Scientist: A cysteine sits among the helices that form this site on a DUF3077 domain-containing protein from Enterobacterales.

The target sequence is: MTEMNQTPTDSSISIFRNLIADLQFCKLSDIQLCDLSAVAQESAEGLCHGLLYLAESLENGEQSSTSSRVQIIAWLKASAHVLPALLELSEQANNHLLQMHEEHVYPS

The starting minibinder is: SRLRRALERIYRRIMELKERRLEEIAAAGSASEEEEEEVRAVKKIAHLLRVQLEANAEPEFTMSILKRLVAQYRDSDSPILQRIIAMVMAQ

Modelled complex:
Amino acid sequence: MTEMNQTPTDSSISIFRNLIADLQFCKLSDIQLCDLSAVAQESAEGLCHGLLYLAESLENGEQSSTSSRVQIIAWLKASAHVLPALLELSEQANNHLLQMHEEHVYPS
Amino acid sequence: SRLRRALERIYRRIMELKERRLEEIAAAGSASEEEEEEVRAVKKIAHLLRVQLEANAEPEFTMSILKRLVAQYRDSDSPILQRIIAMVMAQ
């Protein structure tokens, strides 16, 4: 429910990061935060591997139908938008996990 | 610290086990549902360790979460997961 807005320069990733920060991470256990972070990271890595495979296929001159090319282009566009979001989600889950520990430890 | 060094050693060992298991699955040509879940579990455990070590999180905090995480796989038939559990619980 946070409406506070900082004045730093915002980008699409920063806006998404702020929305993720407003998610109820505080209702997740430390194990659930680990799960979320790991799934987000593994999903991003999987997309990267798919991108490499596709690039190698195109480089080798493998040609498929026109509909396959349309699907490849759509997949590339989706991956470009989703990859940063998955990495931000993983980072925010990790940050919240670390904050949970620090909130229970006084400064030394 | 001794505990941080133990966590680093466990992380390296888990990465070795993961790599070997992935090579075995690739040699078989496909992965069963159980093998996919096994690898996902190993990757999750490794991910926790990597993130915590890179952030210089307190080793006691990391070990506490790690023990609870691996305990979720106590009933697994996976030899790799059982070996990981044993390494973690021995600390």

How do they meet?

Colleague: Every structure and binding verdict here is computed, not measured. Binder helix 2 lies across target C34, D35, S37, A38, Q41 and E42 and reaches N94 and L98. Helix 3 covers target D30, I31, L97 and H101.

Scientist: What do the binder changes V51H, F61L and Q72I do?

Colleague: They are predicted to impair binding severely. V51 originally rests on target N94 and F61 on target L97 and H101, while Q72 grazes target I31. The variant cannot be placed reliably, so its contacts offer no explanation.

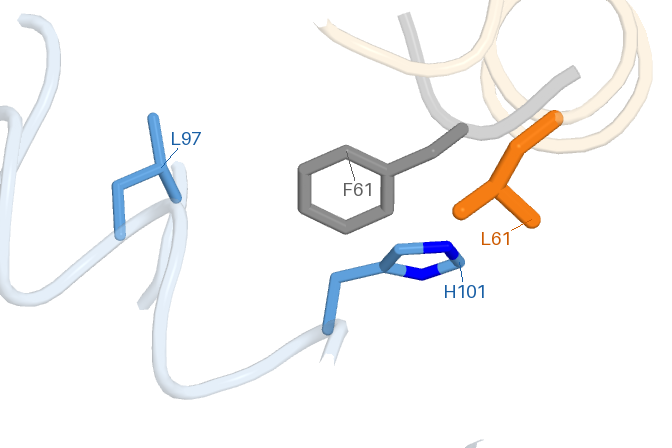
F61L is overlaid on the earlier pose near target L97 and H101, with the old side chain gray, the new one orange and target residues blue. Each close-up shows one of several predicted models, with close polar atoms joined by dashes; the description keeps to bonds found in a majority of the models.

Scientist: And K44H with L48V, again from the start?

Colleague: That ranks far worse, with no dependable bound structure. K44 forms a salt bridge with target D35, and L48 sits against target C34. A mostly neutral histidine and a shorter valine may weaken both contacts.

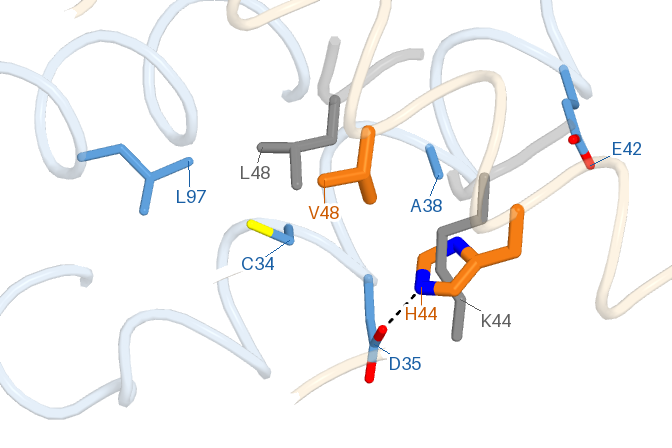
K44H and L48V are shown with target C34, D35, A38, E42 and L97.

Scientist: What about K44R and Q72M?

Colleague: A large predicted loss. Arginine keeps the positive charge that pairs K44 with target D35, and Q72 has little contact to lose. With the variant's placement uncertain, the cause is unclear.

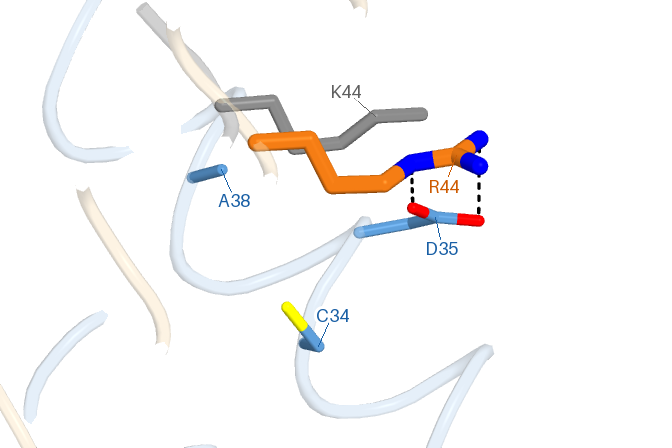
K44R is shown with target C34, D35 and A38.

Scientist: How do H47N and Q72R fare?

Colleague: They rank better, giving a new best design so far. N47 keeps the histidine's hydrogen bond to target S37 but gives up its packing on target S37, A38 and Q41. On helix 3, R72 gains a salt bridge to target D35. That charge pairing plausibly helps, though neither change is isolated.

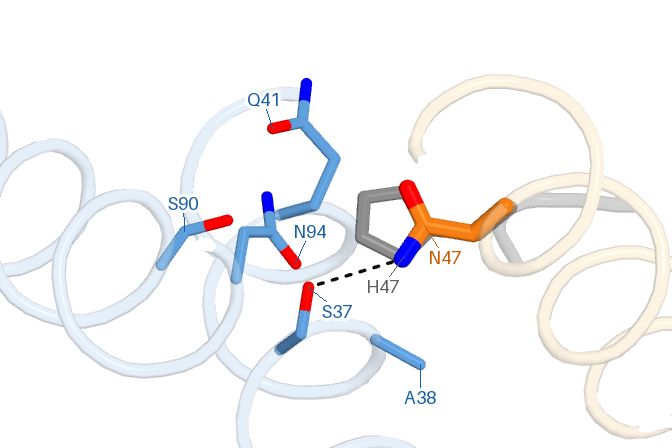
H47N is shown with target S37, A38, Q41, S90 and N94.

Scientist: Building on that, R40H and K44H?

Colleague: This variant is less likely to bind, by the model. H40 adds a hydrogen bond to target E42, and H44 hydrogen-bonds to target D35 and the C34 backbone. But the salt bridges from K44 to target D35 and from K43 to target E42 disappear, and the new bonds may not compensate.

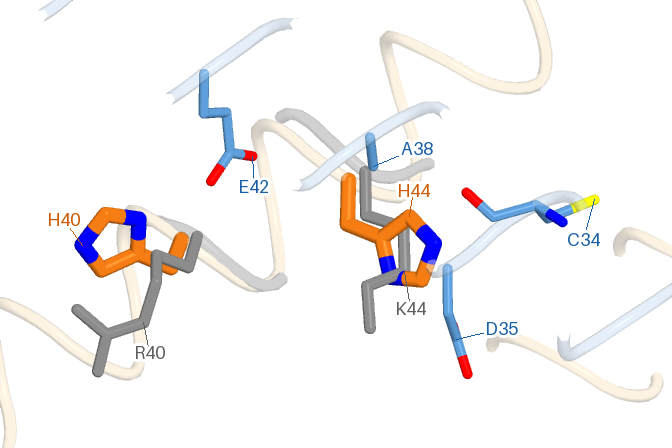
K44H and R40H are shown with target C34, D35, A38 and E42.

Scientist: What happens with L48H, R50Y and A57L?

Colleague: They rank far worse, and no trustworthy complex emerges. R50 only brushes target Q41, as loop residue A57 does target L98. L48 covers target C34, whose fairly nonpolar side chain may be a poor partner for histidine.

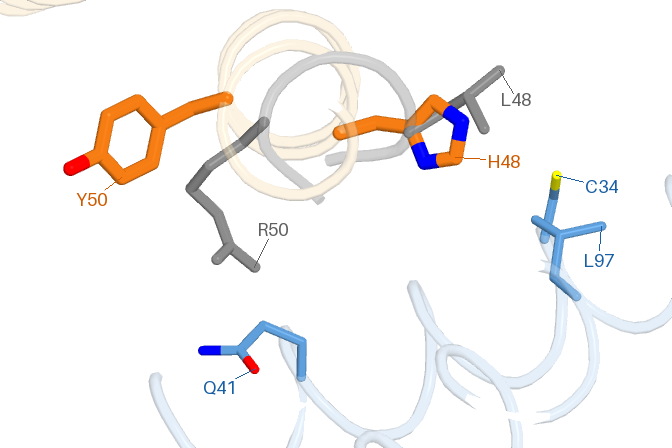
L48H and R50Y are overlaid on the earlier pose near target C34, Q41 and L97.

Scientist: And K44G with E58S?

Colleague: The ranking is about level, so neither is kept. Glycine loses the salt bridge to target D35, and loop residue 58 leaves target H101. Elsewhere, N47 gains contact with target A38, Q52 with target H101 and F61 with target H104, perhaps offsetting those losses.

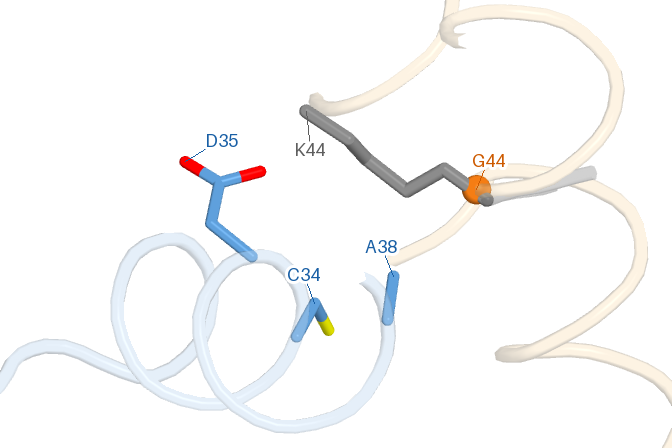
K44G is shown with target C34, D35 and A38.

Scientist: What of V51L and R68V?

Colleague: Binding is predicted to suffer greatly, and the binder's position becomes uncertain. Valine cannot reproduce the salt bridge from R68 to target D30, and leucine may crowd the spot where V51 meets target N94. Either could matter.

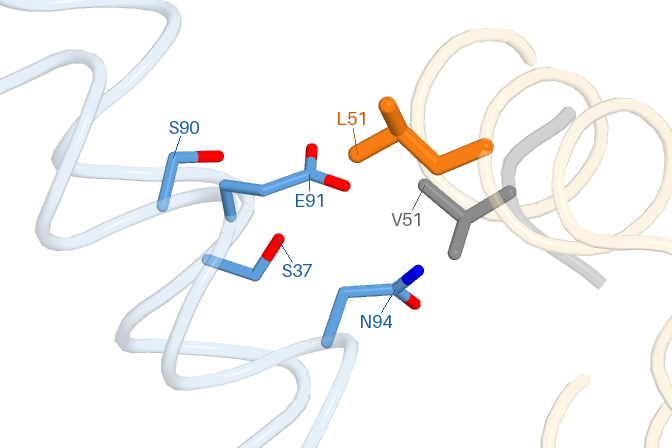
V51L is shown with target S37, S90, E91 and N94.

Scientist: How about K44V and E58H?

Colleague: They are predicted to improve binding, and both carry forward. V44 gives up target D35 but stays against target A38, which N47 now touches too. Residue 58 goes from resting on target H101 to grazing target V105. A compact nonpolar group may suit alanine's methyl, but these contacts don't clearly explain the gain.

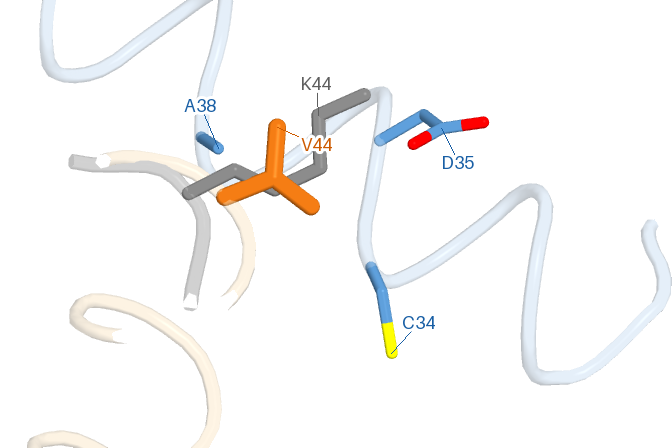
K44V is shown with target C34, D35 and A38.

Scientist: From there, V44F and R72H?

Colleague: That pair ranks far worse, with no reliable placement. Phenylalanine may be too bulky where V44 meets target A38, and histidine probably cannot maintain the salt bridge from R72 to target D35.

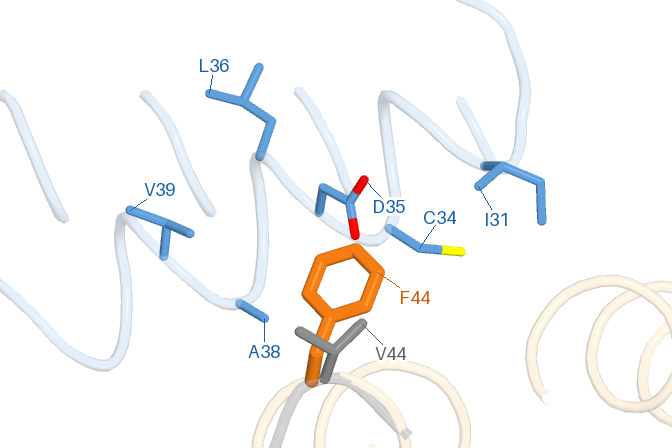
V44F is overlaid on the earlier pose near target I31, C34, D35 and A38.

Scientist: What do A55F, H58L and L69M give?

Colleague: A steep predicted loss. A55 sits against target L98 and L69 against target I31, while H58 skims target V105. A ring might not fit in the alanine's space, but the modelled complex is too uncertain to tell.

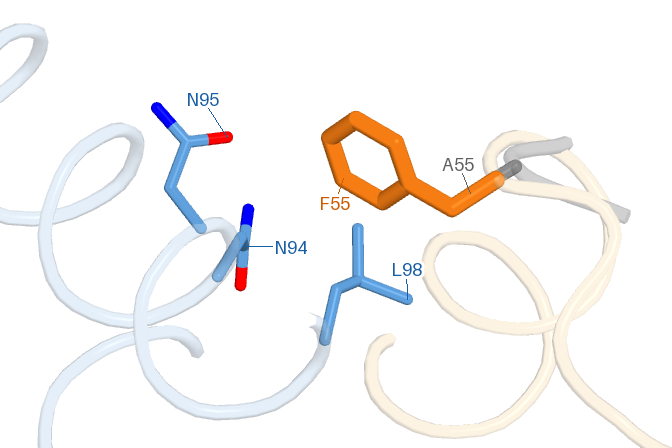
A55F is overlaid on the earlier pose near target N94, N95 and L98.

Scientist: And K43Y with V51Q?

Colleague: Predicted binding is essentially unchanged, and the best design so far stands. Y43 trades the salt bridge to target E42 for packing along target A38, Q41, E42 and E45, with hydrogen bonds to E45 and the E42 backbone. Q51 stays on target N94 and adds hydrogen bonds to target S37 and S90. Extra contacts need not raise the ranking.

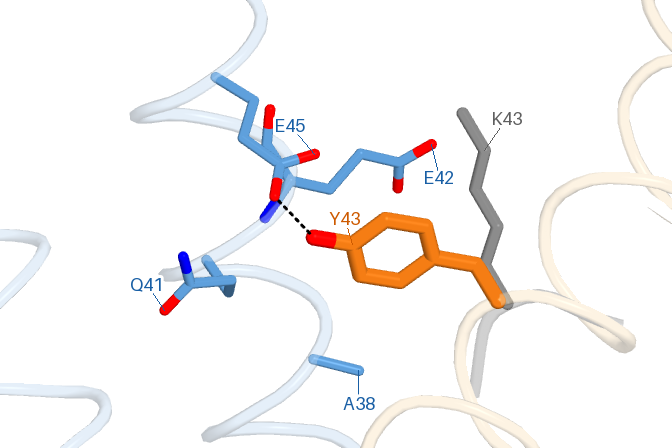
K43Y is shown with target A38, Q41, E42 and E45.

Scientist: What about H58Y and I65S?

Colleague: The model finds that variant much less likely to bind and cannot settle its position. H58 only skims target V105, and I65 lightly touches target D30, I31, C34 and L97. Such faint contacts explain little, though serine may leave a gap between those helices.

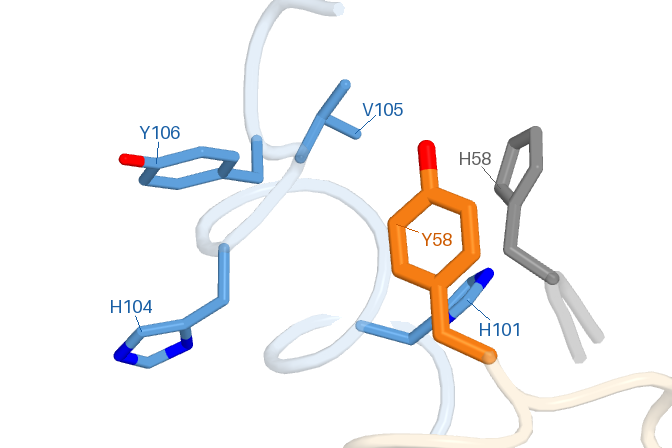
H58Y is shown with target H101, H104, V105 and Y106.

Scientist: How do L48F, Q52T and F61W compare?

Colleague: They bring a predicted gain and join the best design so far. F48 keeps target C34 and also reaches target L97. Where F61 rests on target H101 alone, W61 spans target L97, M100, H101 and H104. T52 drops the glutamine's faint contacts. The larger rings plausibly bury more of this partly nonpolar surface, though the credit cannot be divided.

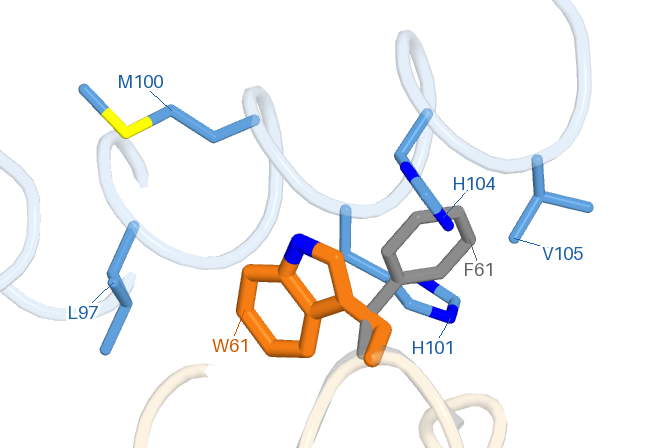
F61W is shown with target L97, M100, H101, H104 and V105.

Scientist: Then R40H, K43H and F48M?

Colleague: They rank far worse. The binder shifts, and none of the new residues holds steady contact. Losing the K43 salt bridge to target E42, or the F48 packing on target C34 and L97, could be responsible.

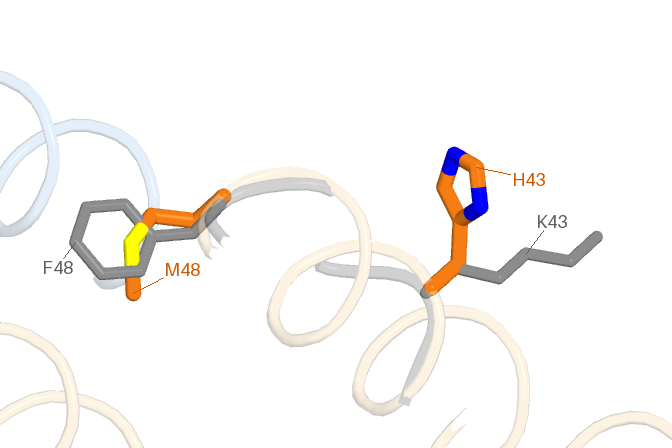
K43H and F48M are shown with the old binder overlaid on the new pose.

Scientist: What do L3M and E36L do?

Colleague: They make no appreciable predicted difference and are not kept. These positions, on helices 1 and 2, have no lasting target contact before or after.

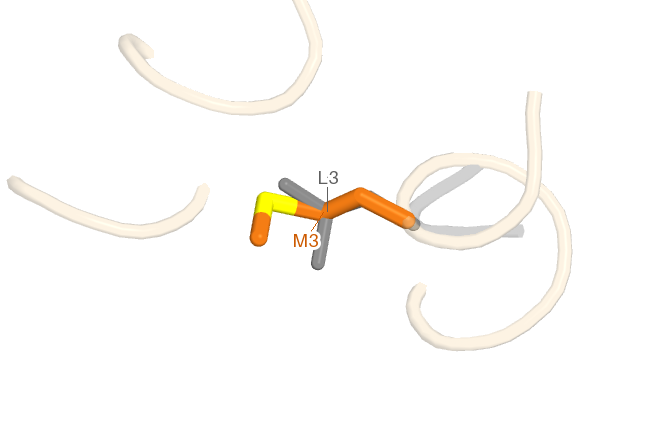
L3M is shown in close-up.

Scientist: And V44G with I80T?

Colleague: It ranks about the same, so the best design so far stays. G44 merely grazes target A38, and position 80 on helix 4 has no steady contact either way. This suggests that the valine's packing is dispensable.

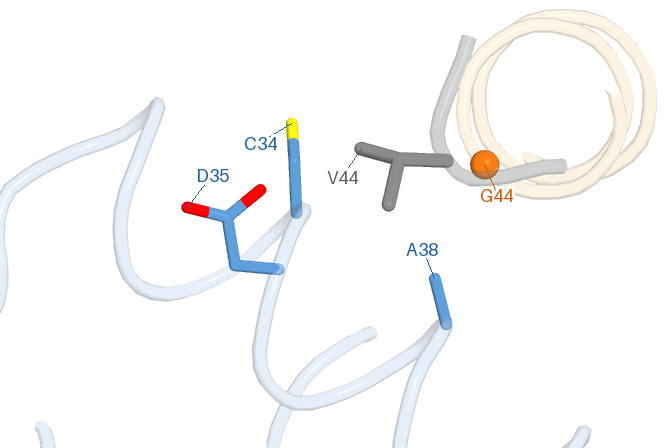
V44G is shown with target C34, D35 and A38.

Scientist: Which design is best overall?

Colleague: The one carrying K44V, H47N, L48F, Q52T, E58H, F61W and Q72R. It ranks far better than the start, and its interface is predicted with confidence.

Its sequence is: SRLRRALERIYRRIMELKERRLEEIAAAGSASEEEEEEVRAVKVIANFLRVTLEANAHPEWTMSILKRLVARYRDSDSPILQRIIAMVMAQ

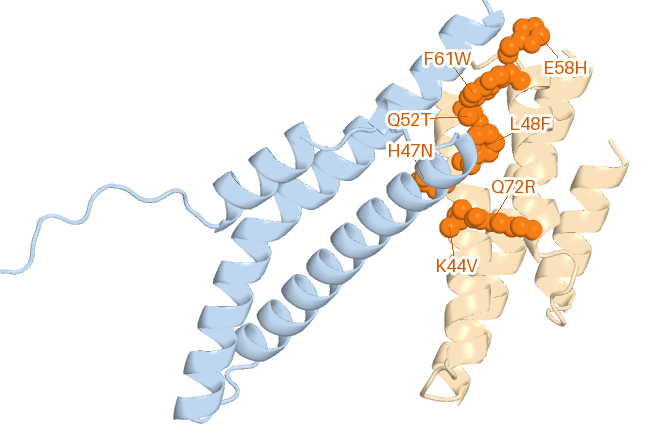
The final complex shows the target in pale blue and the binder in pale orange, with side chains that differ from the start as orange spheres.

Scientist: So what does this target want from a binder?

Colleague: The predictions favor aromatic packing flanked by positive charges. F48 covers target C34 and L97, and W61 lies along target L97, M100, H101 and H104. K43, R68 and R72 pair with target E42, D30 and D35, respectively, while polar N47 hydrogen-bonds to target S37. Aliphatic V51, A55, I65 and L69 meet target N94, L98, D30 and I31, in that order, and the loop's A57 and H58 rest on target H101.

There is some latitude: position 44 accepts valine or glycine, and tyrosine at 43 is tolerated together with glutamine at 51. The predictions argue against bulky rings at 44 or 55, valine, histidine or methionine at 48, smaller residues at 61 or 65, and removing the arginines at 68 or 72. Each warning is an inference, because those changes all come in combination with others.